Mutating a helical minibinder against a Gilliamella CDI immunity protein

A tyrosine on one of the target's helices marked the binding site, among nonpolar side chains and many acidic ones. The target was a CDI immunity protein domain-containing protein from Gilliamella, possibly a single domain of it, and the binder was a 65-residue minibinder.

Target sequence: MSNKIEWLSKVEKYIIENGGVDLYYLLETMYNEEKMNFLQFIYDASRGIGCDVHEGLGYALDQDYDSPDDFKNVDFYVGEMDSSELTPQHFVELMQVISDSYIDAHPKDKASIEHYMSKLRERYS

Starting binder sequence: DEEILRRLEEYEQRQRQRIEFYYQRRLRYEGANDPAAAQEILDEYQKRLEEFENFMDRVFRLFRQ

A model of the two together, with the target as the first chain:
């Protein structure tokens, strides 16, 4: 396809406007590093598990902490430095917008994505 | 309005500083007395910085139009 990440770019402006610039950059970088697997990404997120995209970029969710109760905000990090104002609830809403666009482009994955989004929403309600 | 552009400018400055800090630290600890490792770290730093700068340039163009 001439536009291999069309489903993500369709929501770029919205995600960035609404506090998701780190999330968008992480996903775009994941694609550019040829590591994009959105099903795996949302599955891990539904279990509270973040990821590393490369040796300088990643994000963390509650199960990435030694004590998950220390998890307060979704942290996007460069090495050991982190800073984020993205609440888990807002993260879930951004992930819903991204997931809807992904489903439009990948309709056969709809049931799996909806299941993982349901678990993610339950986890950070 | 201008609020989103201001927030993006602050974000860009912060992230540039974080990238610089990370690679300066790697250079100090992994590149000390190892010129080949130091060069690889500097090359990676330039690559990651350029990737981020290109991303931010596209984002600014998106919101300046």
């Amino acid at each position: 396809m001439s536009n291999k990440i069309e489903w993500l770019s369709k929501v770029e402006k919205y995600i960035i406007e609404n506090g998701g610039v780190d999330l968008y950059y992480l996903l775009e970088t994941m694609y550019n590093e040829e590591k994009m697997n959105f099903l795996q990404f949302i599955y891990d997120a539904s279990r509270g598990i973040g990821c590393d995209v490369h040796e300088g970029l990643g994000y963390a969710l509650d199960q990435d902490y030694d004590s998950p109760d220390d998890f307060k905000n979704v942290d996007f990090y460069v090495g050991e430095m982190d800073s984020s104002e993205l609440t888990p609830q807002h993260f879930v809403e951004l992930m819903q917008v991204i997931s809807d666009s992904y489903i439009d482009a990948h309709p056969k994955d709809k049931a799996s994505i909806e299941h993982y989004m349901s678990k993610l929403r339950e986890r950070y309600s | 309005d201008e609020e989103i552009l201001r927030r993006l400018e602050e974000y860009e400055q912060r992230q540039r500083q974080r990238i610089e800090f990370y690679y300066q630290r790697r250079l100090r600890y992994e590149g000390a007395n190892d010129p080949a490792a130091a060069q690889e770290i500097l090359d990676e730093y330039q690559k990651r910085l350029e990737e981020f700068e290109n991303f931010m340039d596209r984002v600014f163009r998106l919101f300046r139009q």

All structures, and all verdicts on whether a mutation strengthened, weakened or maintained binding, were computed rather than measured. Each design was made from and compared with the template, the best binder so far, initially the starting sequence. Mutated positions always belonged to the binder.

Design 1 changed F to L at position 63, and predicted affinity was much lower. The phenylalanine, near the end of the binder's second helix, had rested against target K13, I16 and E17. The mutant could not be placed reliably, suggesting that leucine was too small or differently shaped to cover this patch.

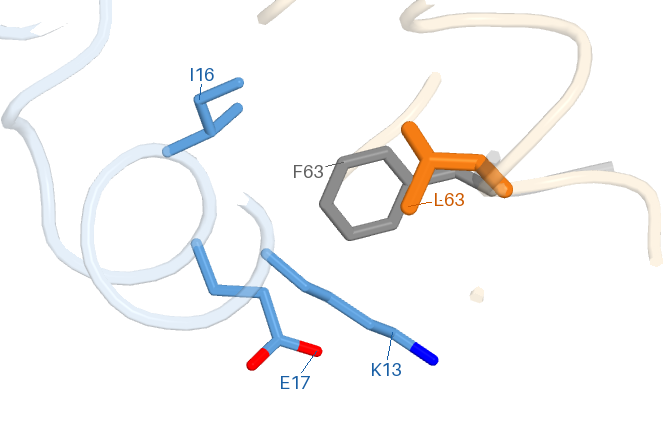
F to L at position 63 on the template's pose, with the old side chain gray, the new one orange and target K13, I16 and E17 blue. The close-ups each come from a single predicted structure, whose polar contacts are dashed; some don't hold up in repeat predictions, and the text doesn't count them.

Design 2, G to A at position 31, sharply decreased predicted affinity. The glycine had no lasting target contact and the mutant no dependable pose, so contacts did not explain the loss. Possibly the backbone needed a conformation that only glycine adopts easily.

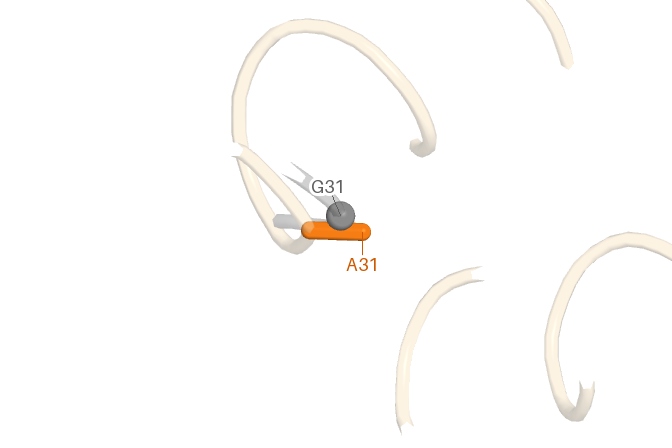
G to A at position 31, overlaid on the template's pose.

With E to Y at position 51, design 3 had higher predicted affinity. The glutamate had sat near the similarly charged target E33. Tyrosine instead lay against target Y25, T29 and N32 and hydrogen-bonded to E28 and N32, probably both relieving repulsion and improving the fit. This design became the template.

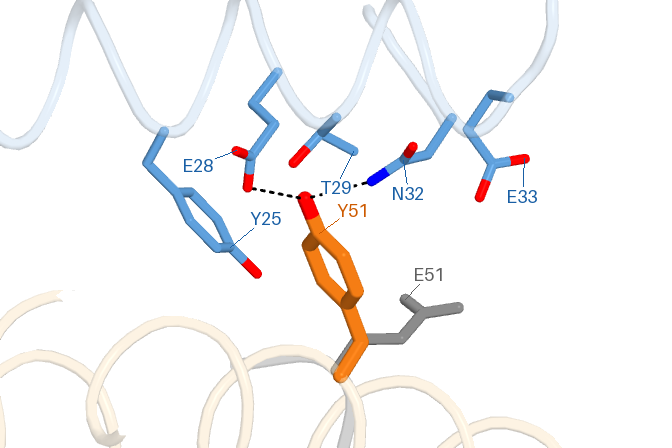
E to Y at position 51, with target Y25, E28, T29, N32 and E33.

Design 4 combined R to E at position 18, F to Y at position 52 and F to I at position 55; predicted affinity decreased greatly. Binder R18 had hydrogen-bonded to the backbone of target F76 and M81 and lain against D82, while the phenylalanines touched target Y25. No trustworthy complex emerged. Glutamate seemed ill suited to that acidic neighborhood, but its effect was not isolated.

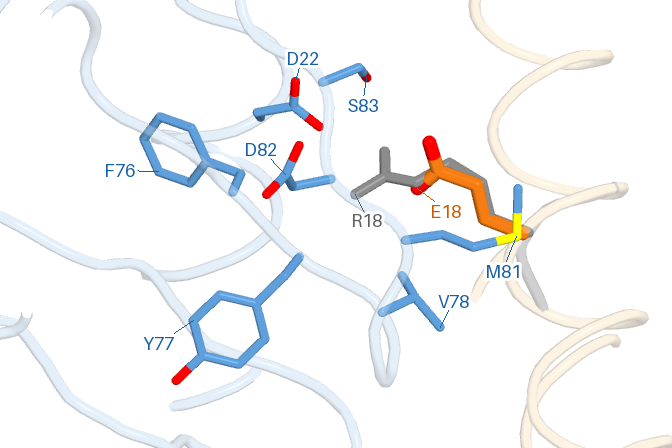
R to E at position 18 on the template's pose, near target F76, M81 and D82.

Design 5 carried R to F at position 48, F to L at position 55 and R to Y at position 58, and its predicted affinity was far lower. The mutations removed the charges that paired binder R48 with target E33 and binder R58 with target E12 and E28, along with the ring at 55. Any of these losses might have left the binding mode uncertain.

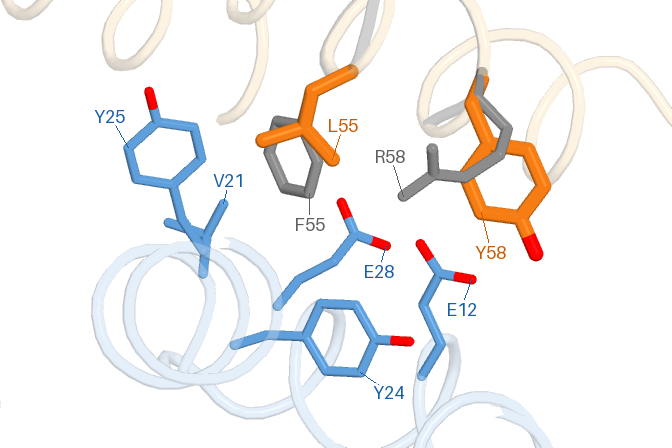
F to L at position 55 and R to Y at position 58 on the template's pose, with target E12, V21, Y24, Y25 and E28.

In design 6, F to E at position 55 made predicted affinity much lower. The ring had nestled among target V21, Y24, Y25 and E28. The mutant found no settled position, presumably because a carboxylate is costly to bury in a largely nonpolar patch beside another acid.

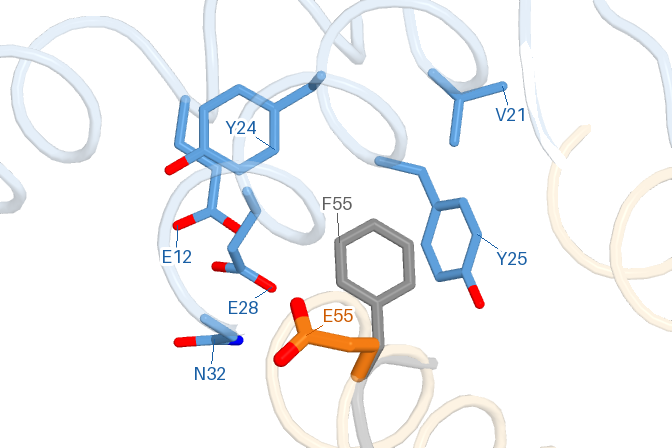
F to E at position 55 on the template's pose, among target V21, Y24, Y25 and E28.

Design 7 changed R to L at position 58, and predicted affinity decreased steeply. Leucine could not replace the arginine's salt bridges to target E12 and E28, and the complex was no longer modelled with confidence. A positive charge appeared important between these glutamates.

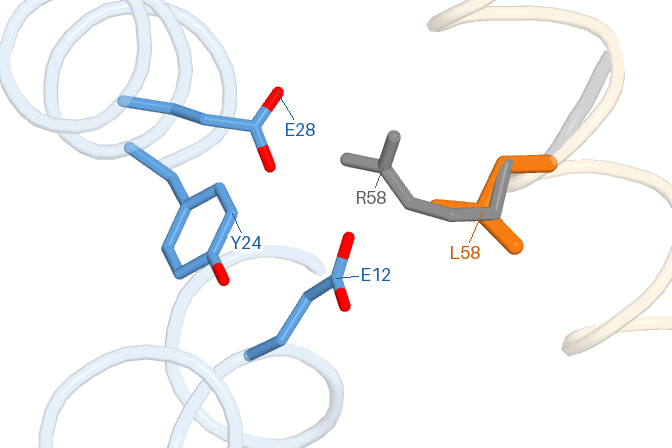
R to L at position 58 on the template's pose, beside target E12, Y24 and E28.

Design 8 tested F to L at position 55 alone and gave far lower predicted affinity. Leucine kept the position nonpolar, yet no reliable pose resulted. Hydrophobicity was apparently insufficient, and the patch around target Y24 and Y25 probably needed the broad, flat ring.

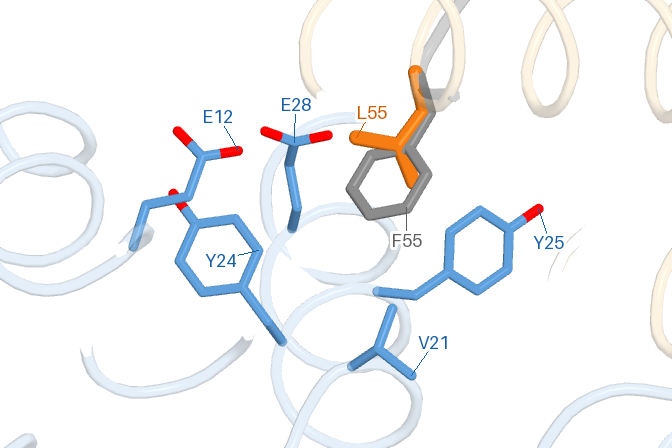
F to L at position 55 on the template's pose, facing target V21, Y24, Y25 and E28.

For design 9, with Y to H at position 11, R to N at position 26 and F to R at position 55, predicted affinity was much lower. Binder Y11 had contacted target V21 and D22, whereas binder R26 only grazed target E55. The mutant's placement was doubtful. Given designs 6 and 8, losing F55 could have been enough.

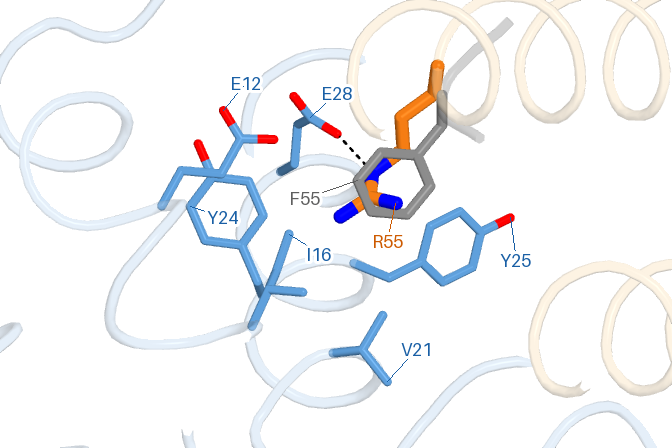
F to R at position 55, with target V21, Y24, Y25 and E28.

Design 10, R to K at position 48, decreased predicted affinity. Lysine kept the salt bridge to target E33 and the packing against H54, and binder I4 gained a contact with target E17. These contacts left the decrease unexplained.

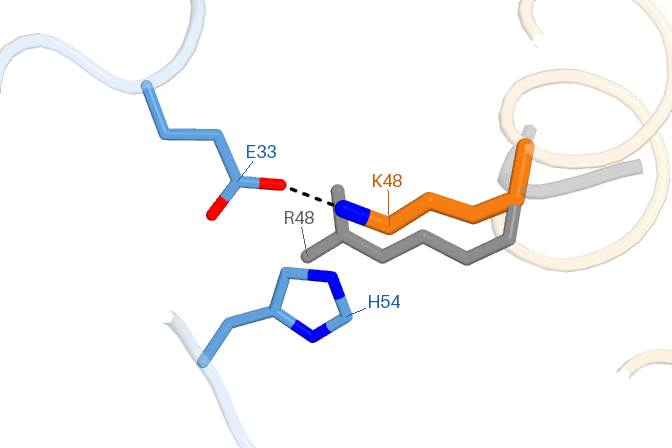
R to K at position 48, beside target E33 and H54.

Design 11 brought together Y to F at position 11, R to K at position 26 and Y to H at position 51, and predicted affinity was lower. Binder F11 touched target V21, D22 and Y25 but lacked the hydroxyl for hydrogen bonding to D22. Binder K26, like the arginine, merely brushed target E55, and binder H51 held none of the tyrosine's contacts. The losses seemingly outweighed gains elsewhere, including binder L8 against target V21.

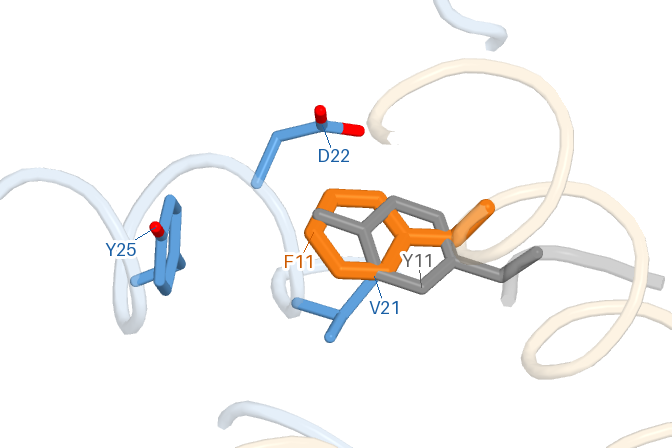
Y to F at position 11, with target V21, D22 and Y25.

After Y to R at position 11 in design 12, predicted affinity decreased. Arginine formed a salt bridge with target D22 but gave up the ring's packing on V21 and D22. Binder R14 and R18 gained salt bridges to target D82, while packing on target M81 and N32 was lost. Added charge pairing apparently did not repay the poorer fit.

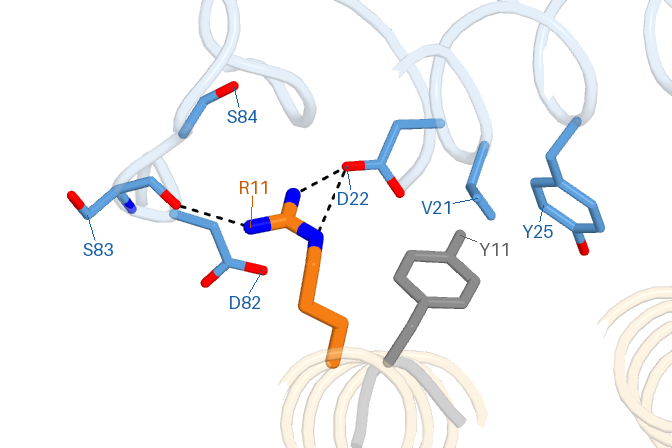
Y to R at position 11, near target V21, D22, Y25 and D82.

Design 13 changed Y to L at position 11, with a large decrease in predicted affinity. No convincing complex was obtained. Leucine offered neither a ring nor a polar group for target D22, which may explain why it fared worse than arginine.

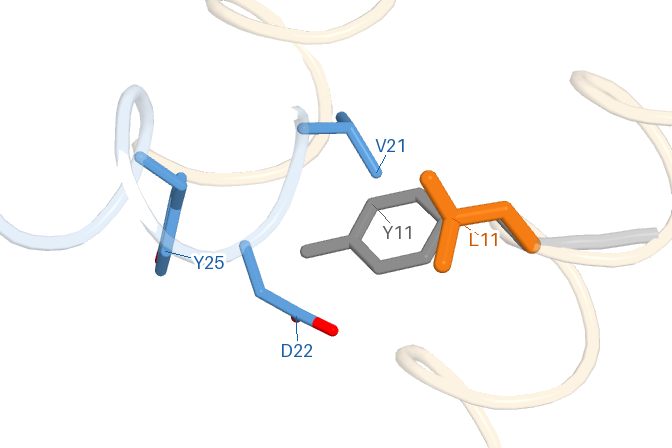
Y to L at position 11 on the template's pose, with target V21, D22 and Y25.

Design 14 combined Q to V at position 15, F to W at position 52 and F to V at position 55; predicted affinity was far lower. Binder Q15 had only skimmed the target, but both phenylalanines had pressed on target Y25. The new contacts could not be established, although shrinking the sensitive F55 was a likely contributor.

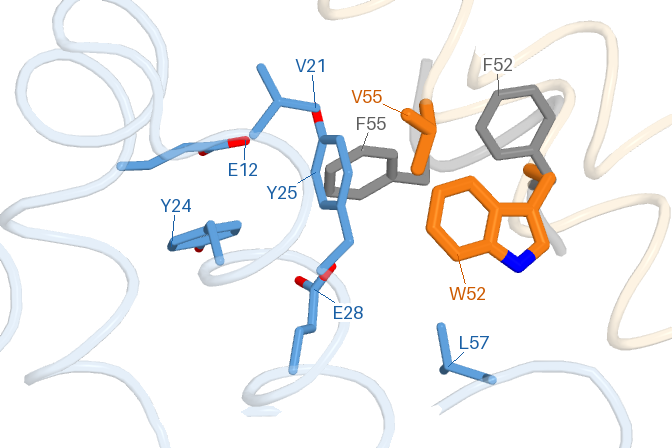
F to V at position 55 and F to W at position 52, with target V21, Y24, Y25, E28 and L57.

In design 15, F to R at position 21 greatly increased predicted affinity. The phenylalanine had leaned on target M81, whereas arginine had no consistent partner. Nearby, binder R18 exchanged packing on target M81 for a salt bridge with D82. Direct contacts hardly explained so large a gain, but extra positive charge plausibly suited the acidic target loop containing E80 and D82. This design, retaining Y51, became the template.

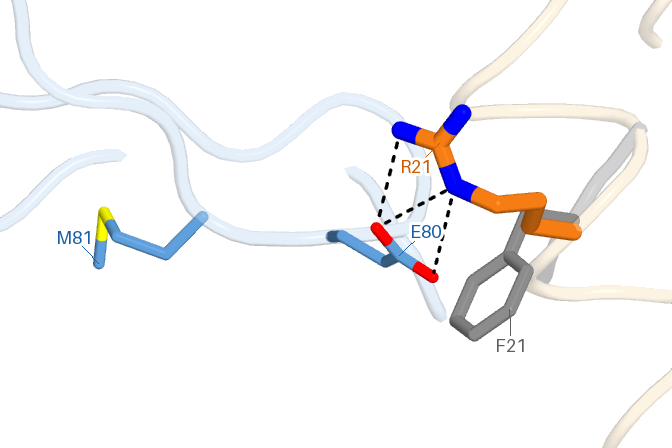
F to R at position 21, near target E80 and M81.

Design 16 introduced Q to T at position 15, E to S at position 30 and Y to S at position 51, and predicted affinity increased. Threonine settled against target V78, which glutamine had scarcely reached. Serine at 30 removed a negative charge near target E55, and serine at 51 traded the tyrosine's contacts for a hydrogen bond to target Y25. Binder R18 switched its salt bridge from target D82 to D22 and gained a backbone hydrogen bond with E80. No single mutation could be credited, and all three passed into the new template.

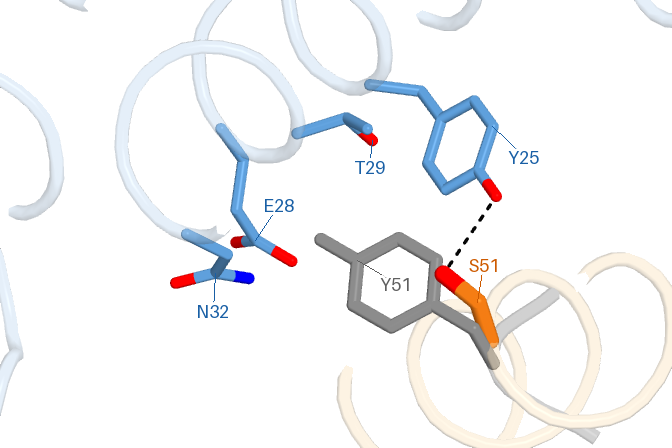
Y to S at position 51, with target Y25, E28, T29 and N32.

Design 17 made the reversion R to F at position 21, and predicted affinity was much lower. In this template, the arginine lay along target E80 and formed a salt bridge with it. Phenylalanine kept only the packing, and binder R14, T15 and R18 lost interactions with target D82, V78 and E80, respectively. This supported the inference that positive charge suited the loop.

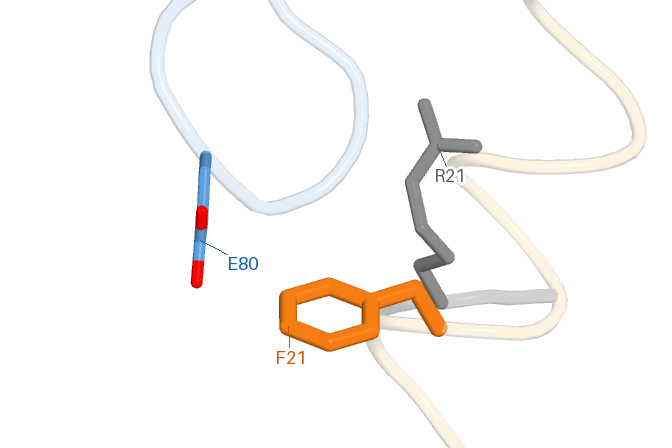
R to F at position 21, beside target E80.

With I to Y at position 19, R to N at position 26 and F to I at position 52, design 18 had far lower predicted affinity. Binder Y19 still touched target V78, added G79 and hydrogen-bonded to Y25. However, binder N26 lost the salt bridge to target E55, and binder I52 kept its packing on target Y25 without the backbone hydrogen bond. Binder R18 also lost its backbone-to-backbone bond with target E80. These losses probably dominated, though their shares were unknown.

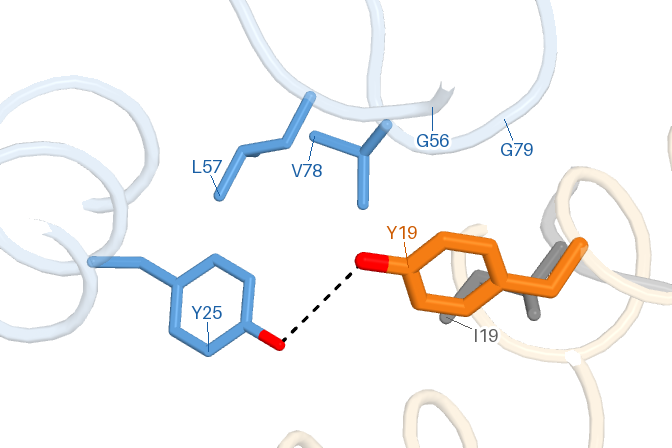
I to Y at position 19, with target Y25, V78 and G79.

Design 19, S to E at position 30, left predicted affinity essentially unchanged, and the template was kept. Neither side chain engaged the target steadily, suggesting that the gain in design 16 had come mainly from position 15, position 51 or both.

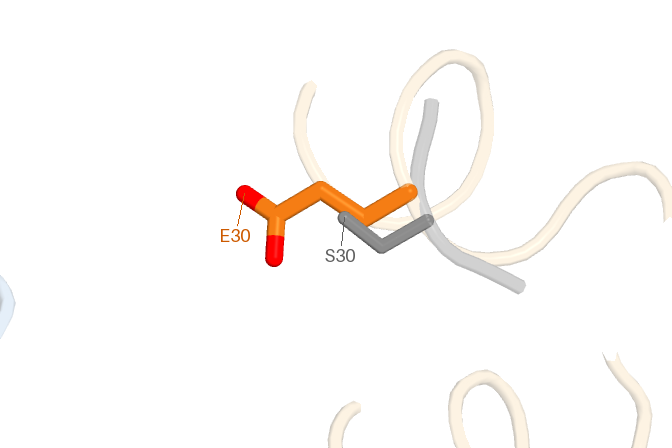
S to E at position 30, with no target residue close enough to draw.

The best binder overall was design 16, whose predicted affinity was much higher than that of the starting sequence. Its net mutations were Q to T at position 15, F to R at position 21, E to S at position 30 and E to S at position 51.

Final binder sequence: DEEILRRLEEYEQRTRQRIERYYQRRLRYSGANDPAAAQEILDEYQKRLESFENFMDRVFRLFRQ

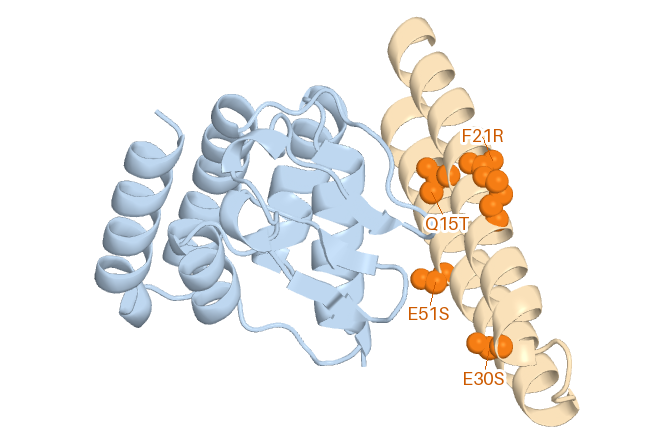
The whole final complex, with the target pale blue, the binder pale orange and side chains that differ from the start as orange spheres.

The predictions favored a binder with aromatic rings against the target's helices. Phenylalanine suited position 55, against target V21, Y24, Y25 and E28, and position 63, against K13, I16 and E17. Tyrosine suited position 11, where it both packed and hydrogen-bonded to target D22. Binder F52 also covered target Y25 but was never mutated alone.

Around these rings, the predictions favored arginine facing the target's acids, at position 21 for E80, 48 for E33 and 58 for E12 and E28. Binder R18 and R26 fitted this pattern but were changed only in combinations. Position 51 did well with tyrosine or, alongside T15, serine, while position 30 accepted serine or glutamate. The predictions argued against replacing the rings at 11, 55 or 63 with leucine, placing glutamate at 51 or 55, using phenylalanine at 21 or lysine at 48, and exchanging the glycine at 31 for alanine.